Q: What are the two sequences?

A: The target is a fimbrial protein from Gammaproteobacteria: MRSSSAIPVRACRTHPVLPISAGVLVCQKTWLRASLLGLGIATSYFPLAANAVLTQVMTQRVVVHAVAVASACRVVVEGDSVGSNRLSFGVYNKGTGNAPVARPLTFWLYEEGATIPGCSAFLVSPLASVRFGNLGQLDAGGVITRGAGGHVRVDIRAADPQADYRGAITAQSAQVNYPSAFAAQGRLAFLAKPVALEQASAGEYRGTLSFVVTYN

The starting binder is a 125-residue nanobody: QVQLQESGGGLVQPGGSLRLSCAASGFTVSEYWVGWFRQAPGKEREFVAASLALAGVTNYADSVKGRFTISTDNAKNTVYLQMNSLNSGDTAVYYCAAADWNVPYRGRQQYYAYWGQGTQVTVSS

Here is the predicted structure of the unmutated complex.
């Protein structure tokens, strides 16, 4: 703080932190010039620091891994690509107003050794099922993520009209049934979208969603 | 501003074919349920077909299955309805409609938030 505290007889204005002794003349002139230079430097730093902080607060990245735990047939997950169980939602920037983009998630089922989709194992019963989630992977809002601060969830829903449940996959609603003839074709389609991003901190969020494919 | 514009309607003979187009603006068609409803004079509007192109999923009313095909051109942001083997029962105003991917009932008109103005299809000899 620039205090206009008492100035010594030798024009050395002393503040308690600034000595006035033998350096009185050097003190006053040097401090005055240094004060002017310091003010200019401080002004230059302030705008850059503010911009950096605002940019970092604006970006979020969400990733979920879909993990087959058990299946009646061999499962190939198509997340980011065929054979990838990773599903990336890209970068959401709150400052641009972009909405989160939905991403496809497909479970392909194959007979052992087959190169085309199909799962005849389902035909022994009228229904095939996908059951989602182990303890701690789902709550009422969807797939739980961990990372930066906030309650980011991933809303995943079955997309096939033949699915008996097409709402959000949650801890309370985590099973989807299909007619066996449909499921035996070997393609179960889902869409996923991150939610609750607006109130969550910038940074990365990661989740895992286990699933089991069986017949009933 | 979301807009849907149908085109391709007209007069066609029984057994003929027609292709309807629904050009969309203000949203990406592949991320929505986009489909077709029709309304004959004095009748209730009825579901015809819908697709969710991002997921590779289609759904058809029983009365048109095997005769009609829905498809999507993402580059043009347009959904098509190819109608083959037309008969007099297909005469109606056809409406394009869109619903968010997360609605639970894809064949019911109350879940479709956006509608086109309609295009007339007439099947007569």
């Amino acid at each position: 703080m620039r205090s206009s505290s008492a100035i010594p007889v030798r024009a050395c204005r002393t503040h308690p932190v600034l000595p006035i002794s033998a350096g009185v003349l050097v003190c006053q002139k040097t401090w005055l010039r240094a004060s002017l230079l310091g003010l200019g430097i401080a002004t230059s730093y302030f705008p850059l620091a503010a911009n950096a902080v605002l940019t970092q607060v604006m970006t979020q990245r969400v990733v979920v891994h879909a993990v087959a735990v058990a299946s009646a047939c061999r499962v190939v997950v198509e997340g980011d690509s065929v054979g990838s169980n990773r599903l990336s939602f890209g970068v959401y920037n709150k400052g641009t107003g972009n909405a989160p983009v939905a991403r496809p998630l497909t479970f392909w089922l194959y007979e052992e050794g087959a190169t085309i989709p199909g799962c005849s194992a389902f035909l022994v019963s009228p229904l095939a099922s996908v059951r989602f989630g182990n303890l701690g992977q789902l709550d009422a809002g969807g797939v739980i993520t961990r990372g930066a601060g906030g309650h980011v969830r991933v809303d995943i829903r079955a997309a096939d009209p033949q699915a008996d449940y097409r709402g959000a996959i949650t801890a309370q609603s985590a099973q989807v049934n299909y007619p066996s003839a449909f499921a035996a074709q070997g393609r179960l389609a889902f869409l996923a979208k991150p939610v609750a991003l607006e109130q969550a901190s910038a940074g990365e969020y990661r989740g895992t969603l286990s699933f089991v494919v069986t017949y009933n | 501003q979301v807009q849907l514009q149908e085109s391709g309607g007209g007069l066609v003979q029984p057994g003929g074919s027609l292709r309807l187009s629904c050009a969309a603006s203000g949203f990406t068609v592949s991320e929505y349920w986009v489909g077709w409803f029709r309304q004959a004079p004095g009748k209730e509007r009825e579901f015809v077909a819908a697709s969710l192109a991002l997921a590779g999923v289609t759904n058809y009313a029983d009365s048109v299955k095997g005769r009609f095909t829905i498809s999507t051109d993402n580059a043009k942001n347009t959904v098509y309805l190819q109608m083959n083997s037309l008969n007099s029962g297909d005469t109606a105003v056809y409406y394009c409609a869109a619903a968010d991917w997360n609605v639970p009932y894809r064949g019911r008109q109350q879940y479709y938030a956006y509608w086109g103005q309609g295009t007339q299809v007439t099947v007569s000899s």

Q: Where does this nanobody sit on the fimbrial protein?

A: Numbering sequentially along each chain, rather than by an antibody scheme, its CDR2 loop covers the target's Ala102, Pro104, Leu191 and Ala159 to Pro161, with backbone hydrogen bonds to target Arg187. CDR3 meets the target's Arg157, Arg166, Leu191 and Lys193. Structures and outcomes alike are computed rather than measured, with each effect reflecting how a model rates the predicted interface.

Q: What does Val57Met + Asn102Trp do to the binder?

A: It is predicted to bind far more weakly. Originally, Val57 in CDR2 rests against target Ala159, Asp160 and Pro161, while Asn102 in CDR3 contacts target Arg157 and makes a backbone hydrogen bond to it. The variant has no reliable pose. The larger side chains may crowd the site, but neither can be blamed alone.

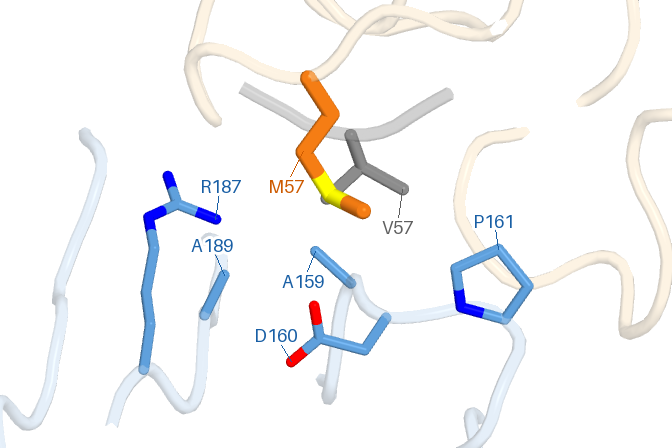
Val57Met near target Ala159, Asp160 and Pro161, with the old side chain gray, the new one orange and target residues blue. Throughout, dashed lines are the polar contacts of just the one model drawn; the discussion ignores those that don't recur across predictions.

Q: What about Leu54Ser, in CDR2?

A: This is expected to hurt greatly. Leu54 lies against target Ala102, Pro104 and Leu191, and with serine the binder cannot be placed confidently. A small polar side chain probably leaves that nonpolar patch uncovered. The starting design remains the baseline.

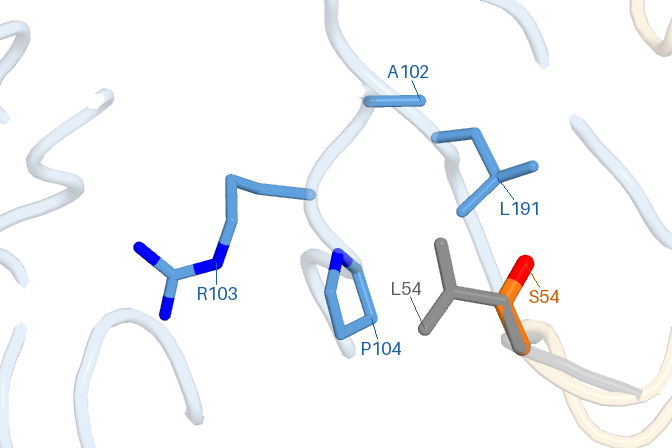
Leu54Ser beside target Ala102, Pro104 and Leu191.

Q: And Arg106Pro, in CDR3?

A: It outperforms the start in silico and becomes the baseline. Arg106 lies against target Arg166, bringing positive charges together, whereas proline only grazes that residue. Relief of repulsion in this arrangement is a plausible reason, though proline may also reshape the loop.

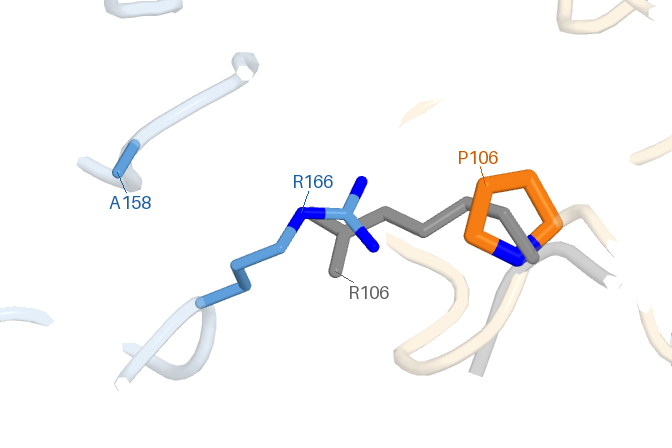
Arg106Pro with target Ala158 and Arg166.

Q: How does Gly56Tyr + Thr58Ser fare?

A: It is a poorer predicted binder and is dropped. Binder position 56 keeps its backbone hydrogen bond to target Arg187, while position 58 loses a faint contact with target Pro161. These small CDR2 differences do not clearly explain the result.

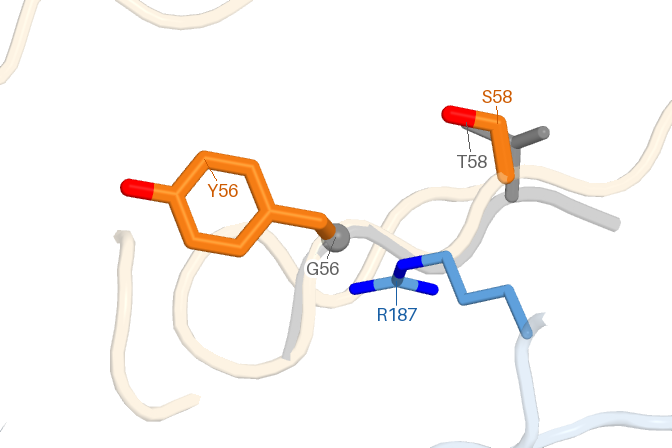
Gly56Tyr + Thr58Ser with target Arg187.

Q: What happens with Leu52Pro?

A: It is predicted to destabilize the complex severely, so the baseline stands. Leu52 in CDR2 leans on target Leu191, and the variant finds no dependable pose. Proline has less reach, restricts the backbone and lacks an amide hydrogen, so it may disturb both that contact and the loop's shape.

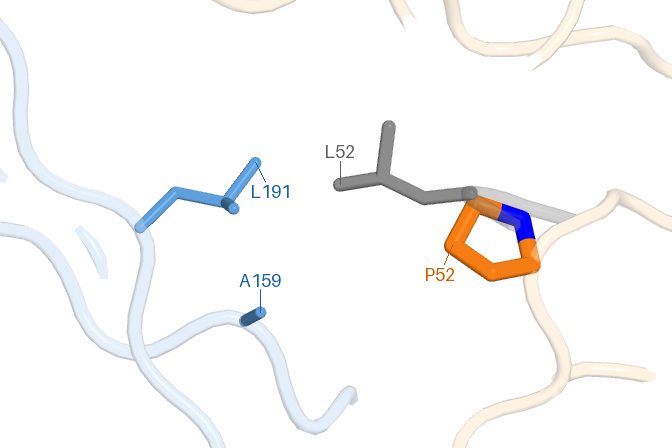
Leu52Pro near target Ala159 and Leu191.

Q: And Glu31Asp + Gly56Ala + Val57Met?

A: The combination underperforms badly in silico and is discarded. In the baseline, Glu31 in CDR1 brushes target Val101, Gly56 makes its backbone bond to target Arg187, and Val57 covers target Ala159 to Pro161. No trustworthy pose remains. Both trials containing Val57Met fare very poorly, which casts suspicion on methionine without isolating it.

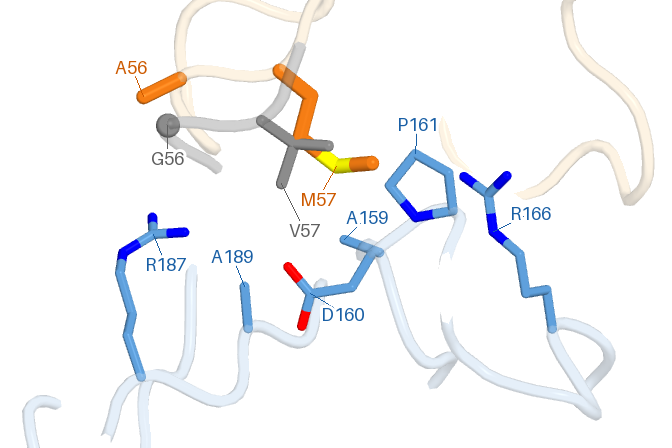
Val57Met + Gly56Ala with target Ala159, Asp160, Pro161 and Arg187.

Q: What does Asn59Trp + Asn102Leu do?

A: It is predicted to bind more tightly, and both mutations join the baseline. The partners stay the same: binder position 59 in CDR2 meets target Pro161, and binder position 102 meets target Arg157. Tryptophan may offer the proline ring a broader face, and leucine may suit the hydrocarbon part of arginine's side chain. This trial cannot divide the credit.

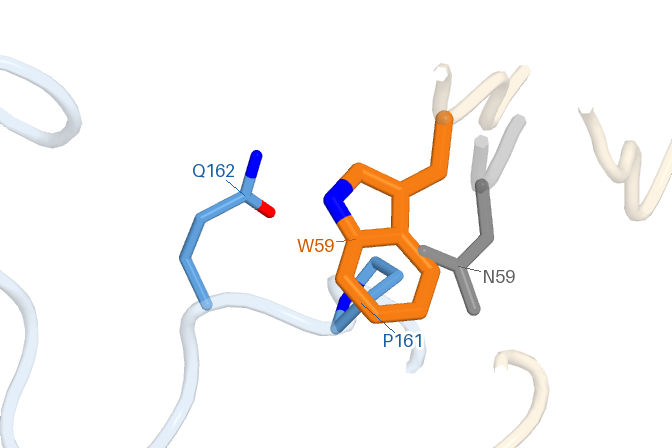
Asn59Trp beside target Pro161 and Gln162.

Q: How about Leu54Tyr + Val57Ser + Pro104Ala in the binder?

A: That is a far poorer predicted binder and is not kept. It alters both CDR2 side chains that cover target Ala102, Pro104, Leu191 and Ala159 to Pro161, along with the binder's own Pro104 in CDR3, which has a backbone hydrogen bond to target Arg166. The new pose is too uncertain to read, but poorer nonpolar fit or a looser CDR3 could contribute.

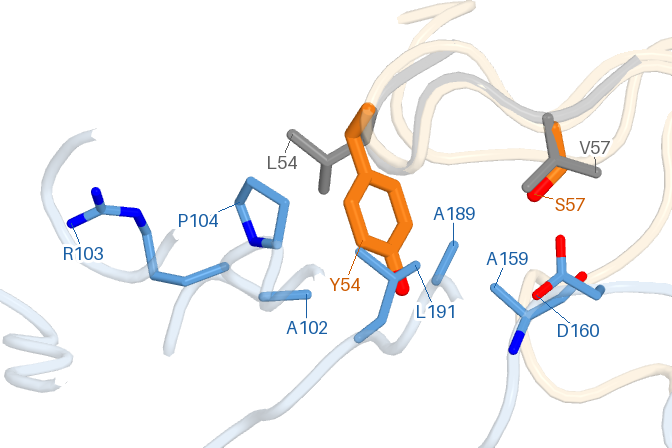
Leu54Tyr + Val57Ser with target Ala102, Pro104, Ala159 and Leu191.

Q: What comes of Leu52Phe + Tyr105Arg?

A: The pair is expected to hurt, leaving the baseline unchanged. Phe52 still meets target Leu191, and Arg105 in CDR3 skims target Arg166 as tyrosine does. Binder Glu31 and Trp101 gain packing against target Val101 and Asp155 respectively, but binder Leu54 loses target Ala102. The bulkier ring may shift CDR2, or added positive charge may suit this basic surface poorly.

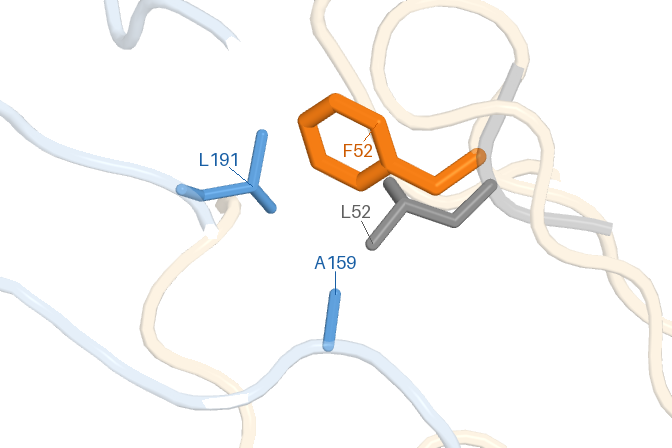
Leu52Phe near target Ala159 and Leu191.

Q: And Leu52Asp + Trp101Asp + Val103Tyr?

A: This variant is predicted to bind much more weakly and is set aside. In the baseline, Leu52 and CDR3's Trp101 share target Leu191, Trp101 also reaches target Ala102 and Arg157, and Val103 lightly touches target Arg166. The variant has no convincing placement. Although aspartate complements the target's arginines in charge, it probably cannot replace the lost nonpolar surface.

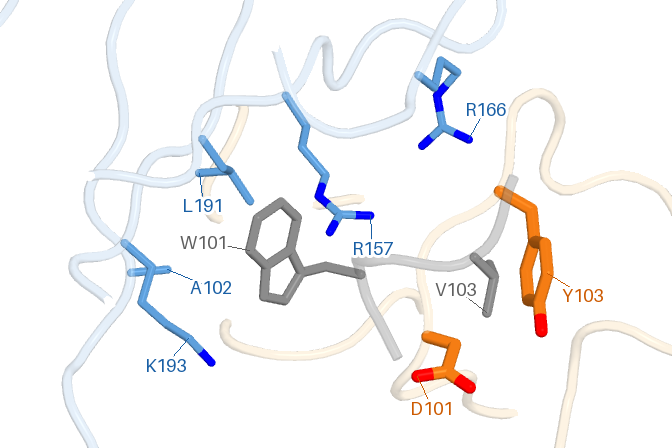
Trp101Asp + Val103Tyr with target Arg157, Arg166, Leu191 and Lys193.

Q: What about Leu54Ala + Val103Gly + Gln109Arg?

A: It underperforms by a wide margin in silico, so the baseline holds. No reliable pose emerges. Of the original residues, only Leu54 has substantial target contacts, as Val103 is marginal and Gln109 in CDR3 has no steady partner. Shortening Leu54 is a likely cause given the Leu54Ser trial, though the other mutations may contribute.

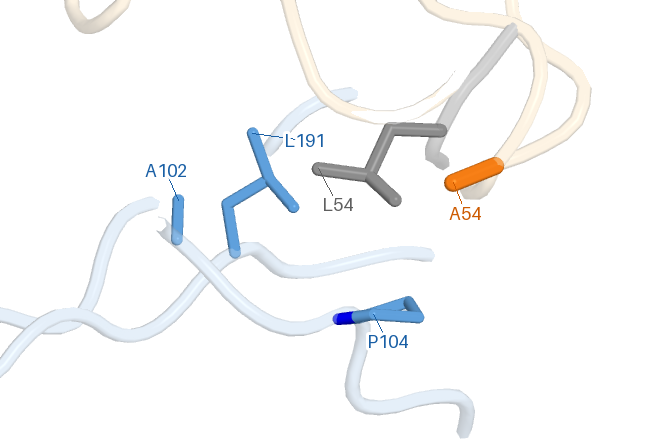
Leu54Ala beside target Ala102, Pro104 and Leu191.

Q: How does Trp59Asn + Ala99Glu + Pro106Arg turn out?

A: It is predicted to stabilize the complex and becomes the baseline. Trp59 and Pro106 both lie against target Pro161 beforehand. Afterward, Asn59 only brushes it, Arg106 only brushes target Arg166, and Glu99 in CDR3, like alanine, has no steady target contact. Elsewhere, binder Leu102 gains a backbone hydrogen bond to target Arg157, binder Tyr105 settles against target Pro161, and binder Pro104 trades its backbone bond to target Arg166 for packing.

These shifts suggest a rearranged CDR3 in which Arg106 no longer presses against a like charge. Two mutations are reversions, so Trp59 and Pro106 are dispensable in this setting, but Glu99's own effect is not isolated.

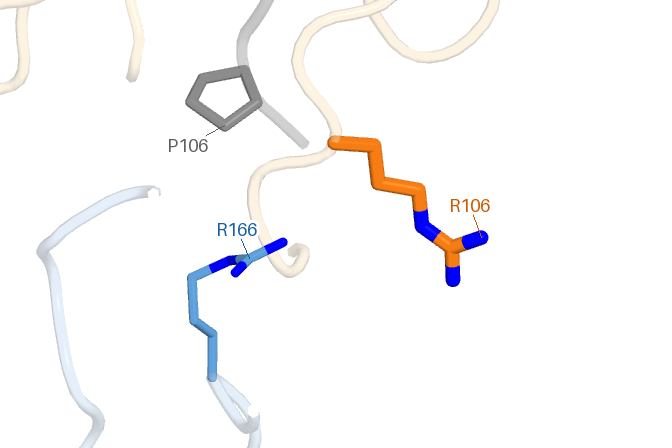
Pro106Arg with target Arg166.

Q: What does Gln110Gly do?

A: It is expected to help and is carried forward. Neither residue at this CDR3 position touches the target consistently, so contacts do not explain the gain. Glycine might let the loop adopt a more suitable backbone shape.

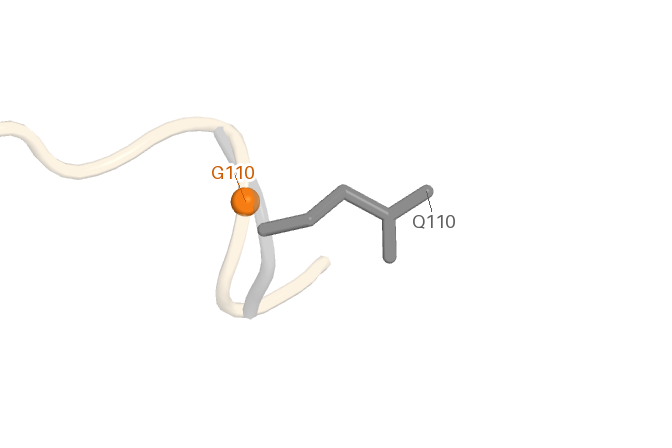
Gln110Gly, with no target residue close enough to be drawn.

Q: And Trp33Val + Trp101Val + Tyr105Met?

A: Together they are predicted to destabilize the complex greatly, and the baseline stays. Trp33 in CDR1 and Tyr105 both contact target Pro161, Tyr105 has a backbone hydrogen bond to target Arg166, and Trp101 spans target Ala102, Arg157 and Leu191 to Lys193. The variant cannot be positioned with confidence, probably because too much aromatic surface is removed at once.

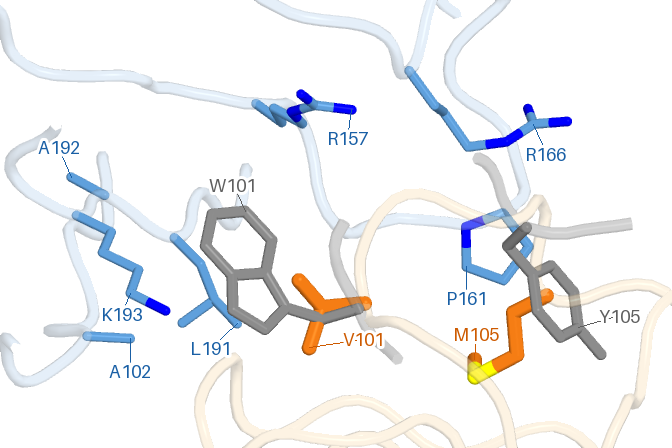
Trp101Val + Tyr105Met with target Arg157, Pro161, Arg166 and Leu191.

Q: Which design is best overall?

A: The one carrying Ala99Glu + Asn102Leu + Gln110Gly is a far better predicted binder than the start, with a confidently modelled interface. Its sequence is: QVQLQESGGGLVQPGGSLRLSCAASGFTVSEYWVGWFRQAPGKEREFVAASLALAGVTNYADSVKGRFTISTDNAKNTVYLQMNSLNSGDTAVYYCAAEDWLVPYRGRQGYYAYWGQGTQVTVSS

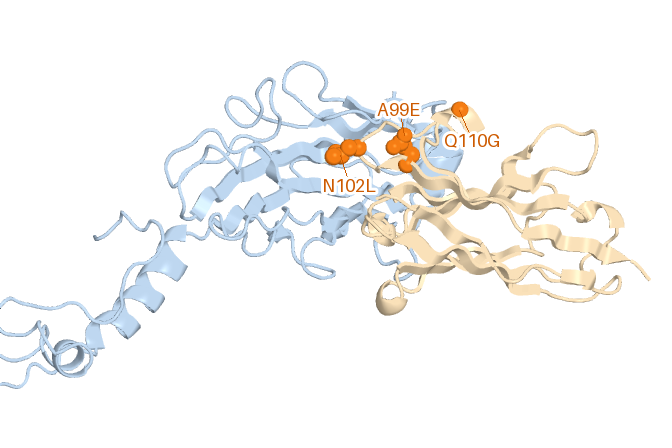
The final complex, with the target pale blue, the binder pale orange and side chains that differ from the start as orange spheres.

Q: What does this target want from a binder?

A: The predictions favor medium-sized nonpolar side chains in CDR2: Leu52 and Leu54 around target Leu191, and Val57 against target Ala159 and Pro161. The leucines have the clearest support, from single mutations. Binder Ala55 and Gly56 supply backbone hydrogen bonds to target Arg187.

They also favor aromatic binder residues, with Trp101 across target Arg157 and Leu191 to Lys193, and Trp33 and Tyr105 on target Pro161, though that evidence comes from combined mutations. The binder's nonpolar Leu102 and Pro104 lie along target Arg157 and Arg166 respectively, and glycine is favored at binder position 110, away from the contacts.

The predictions argue against shrinking binder Leu54, putting proline at position 52, or trading the nonpolar contacts for charged ones. Positive charge pressed against target Arg166 also seems best avoided, although binder Arg106 is tolerated when it only grazes that residue.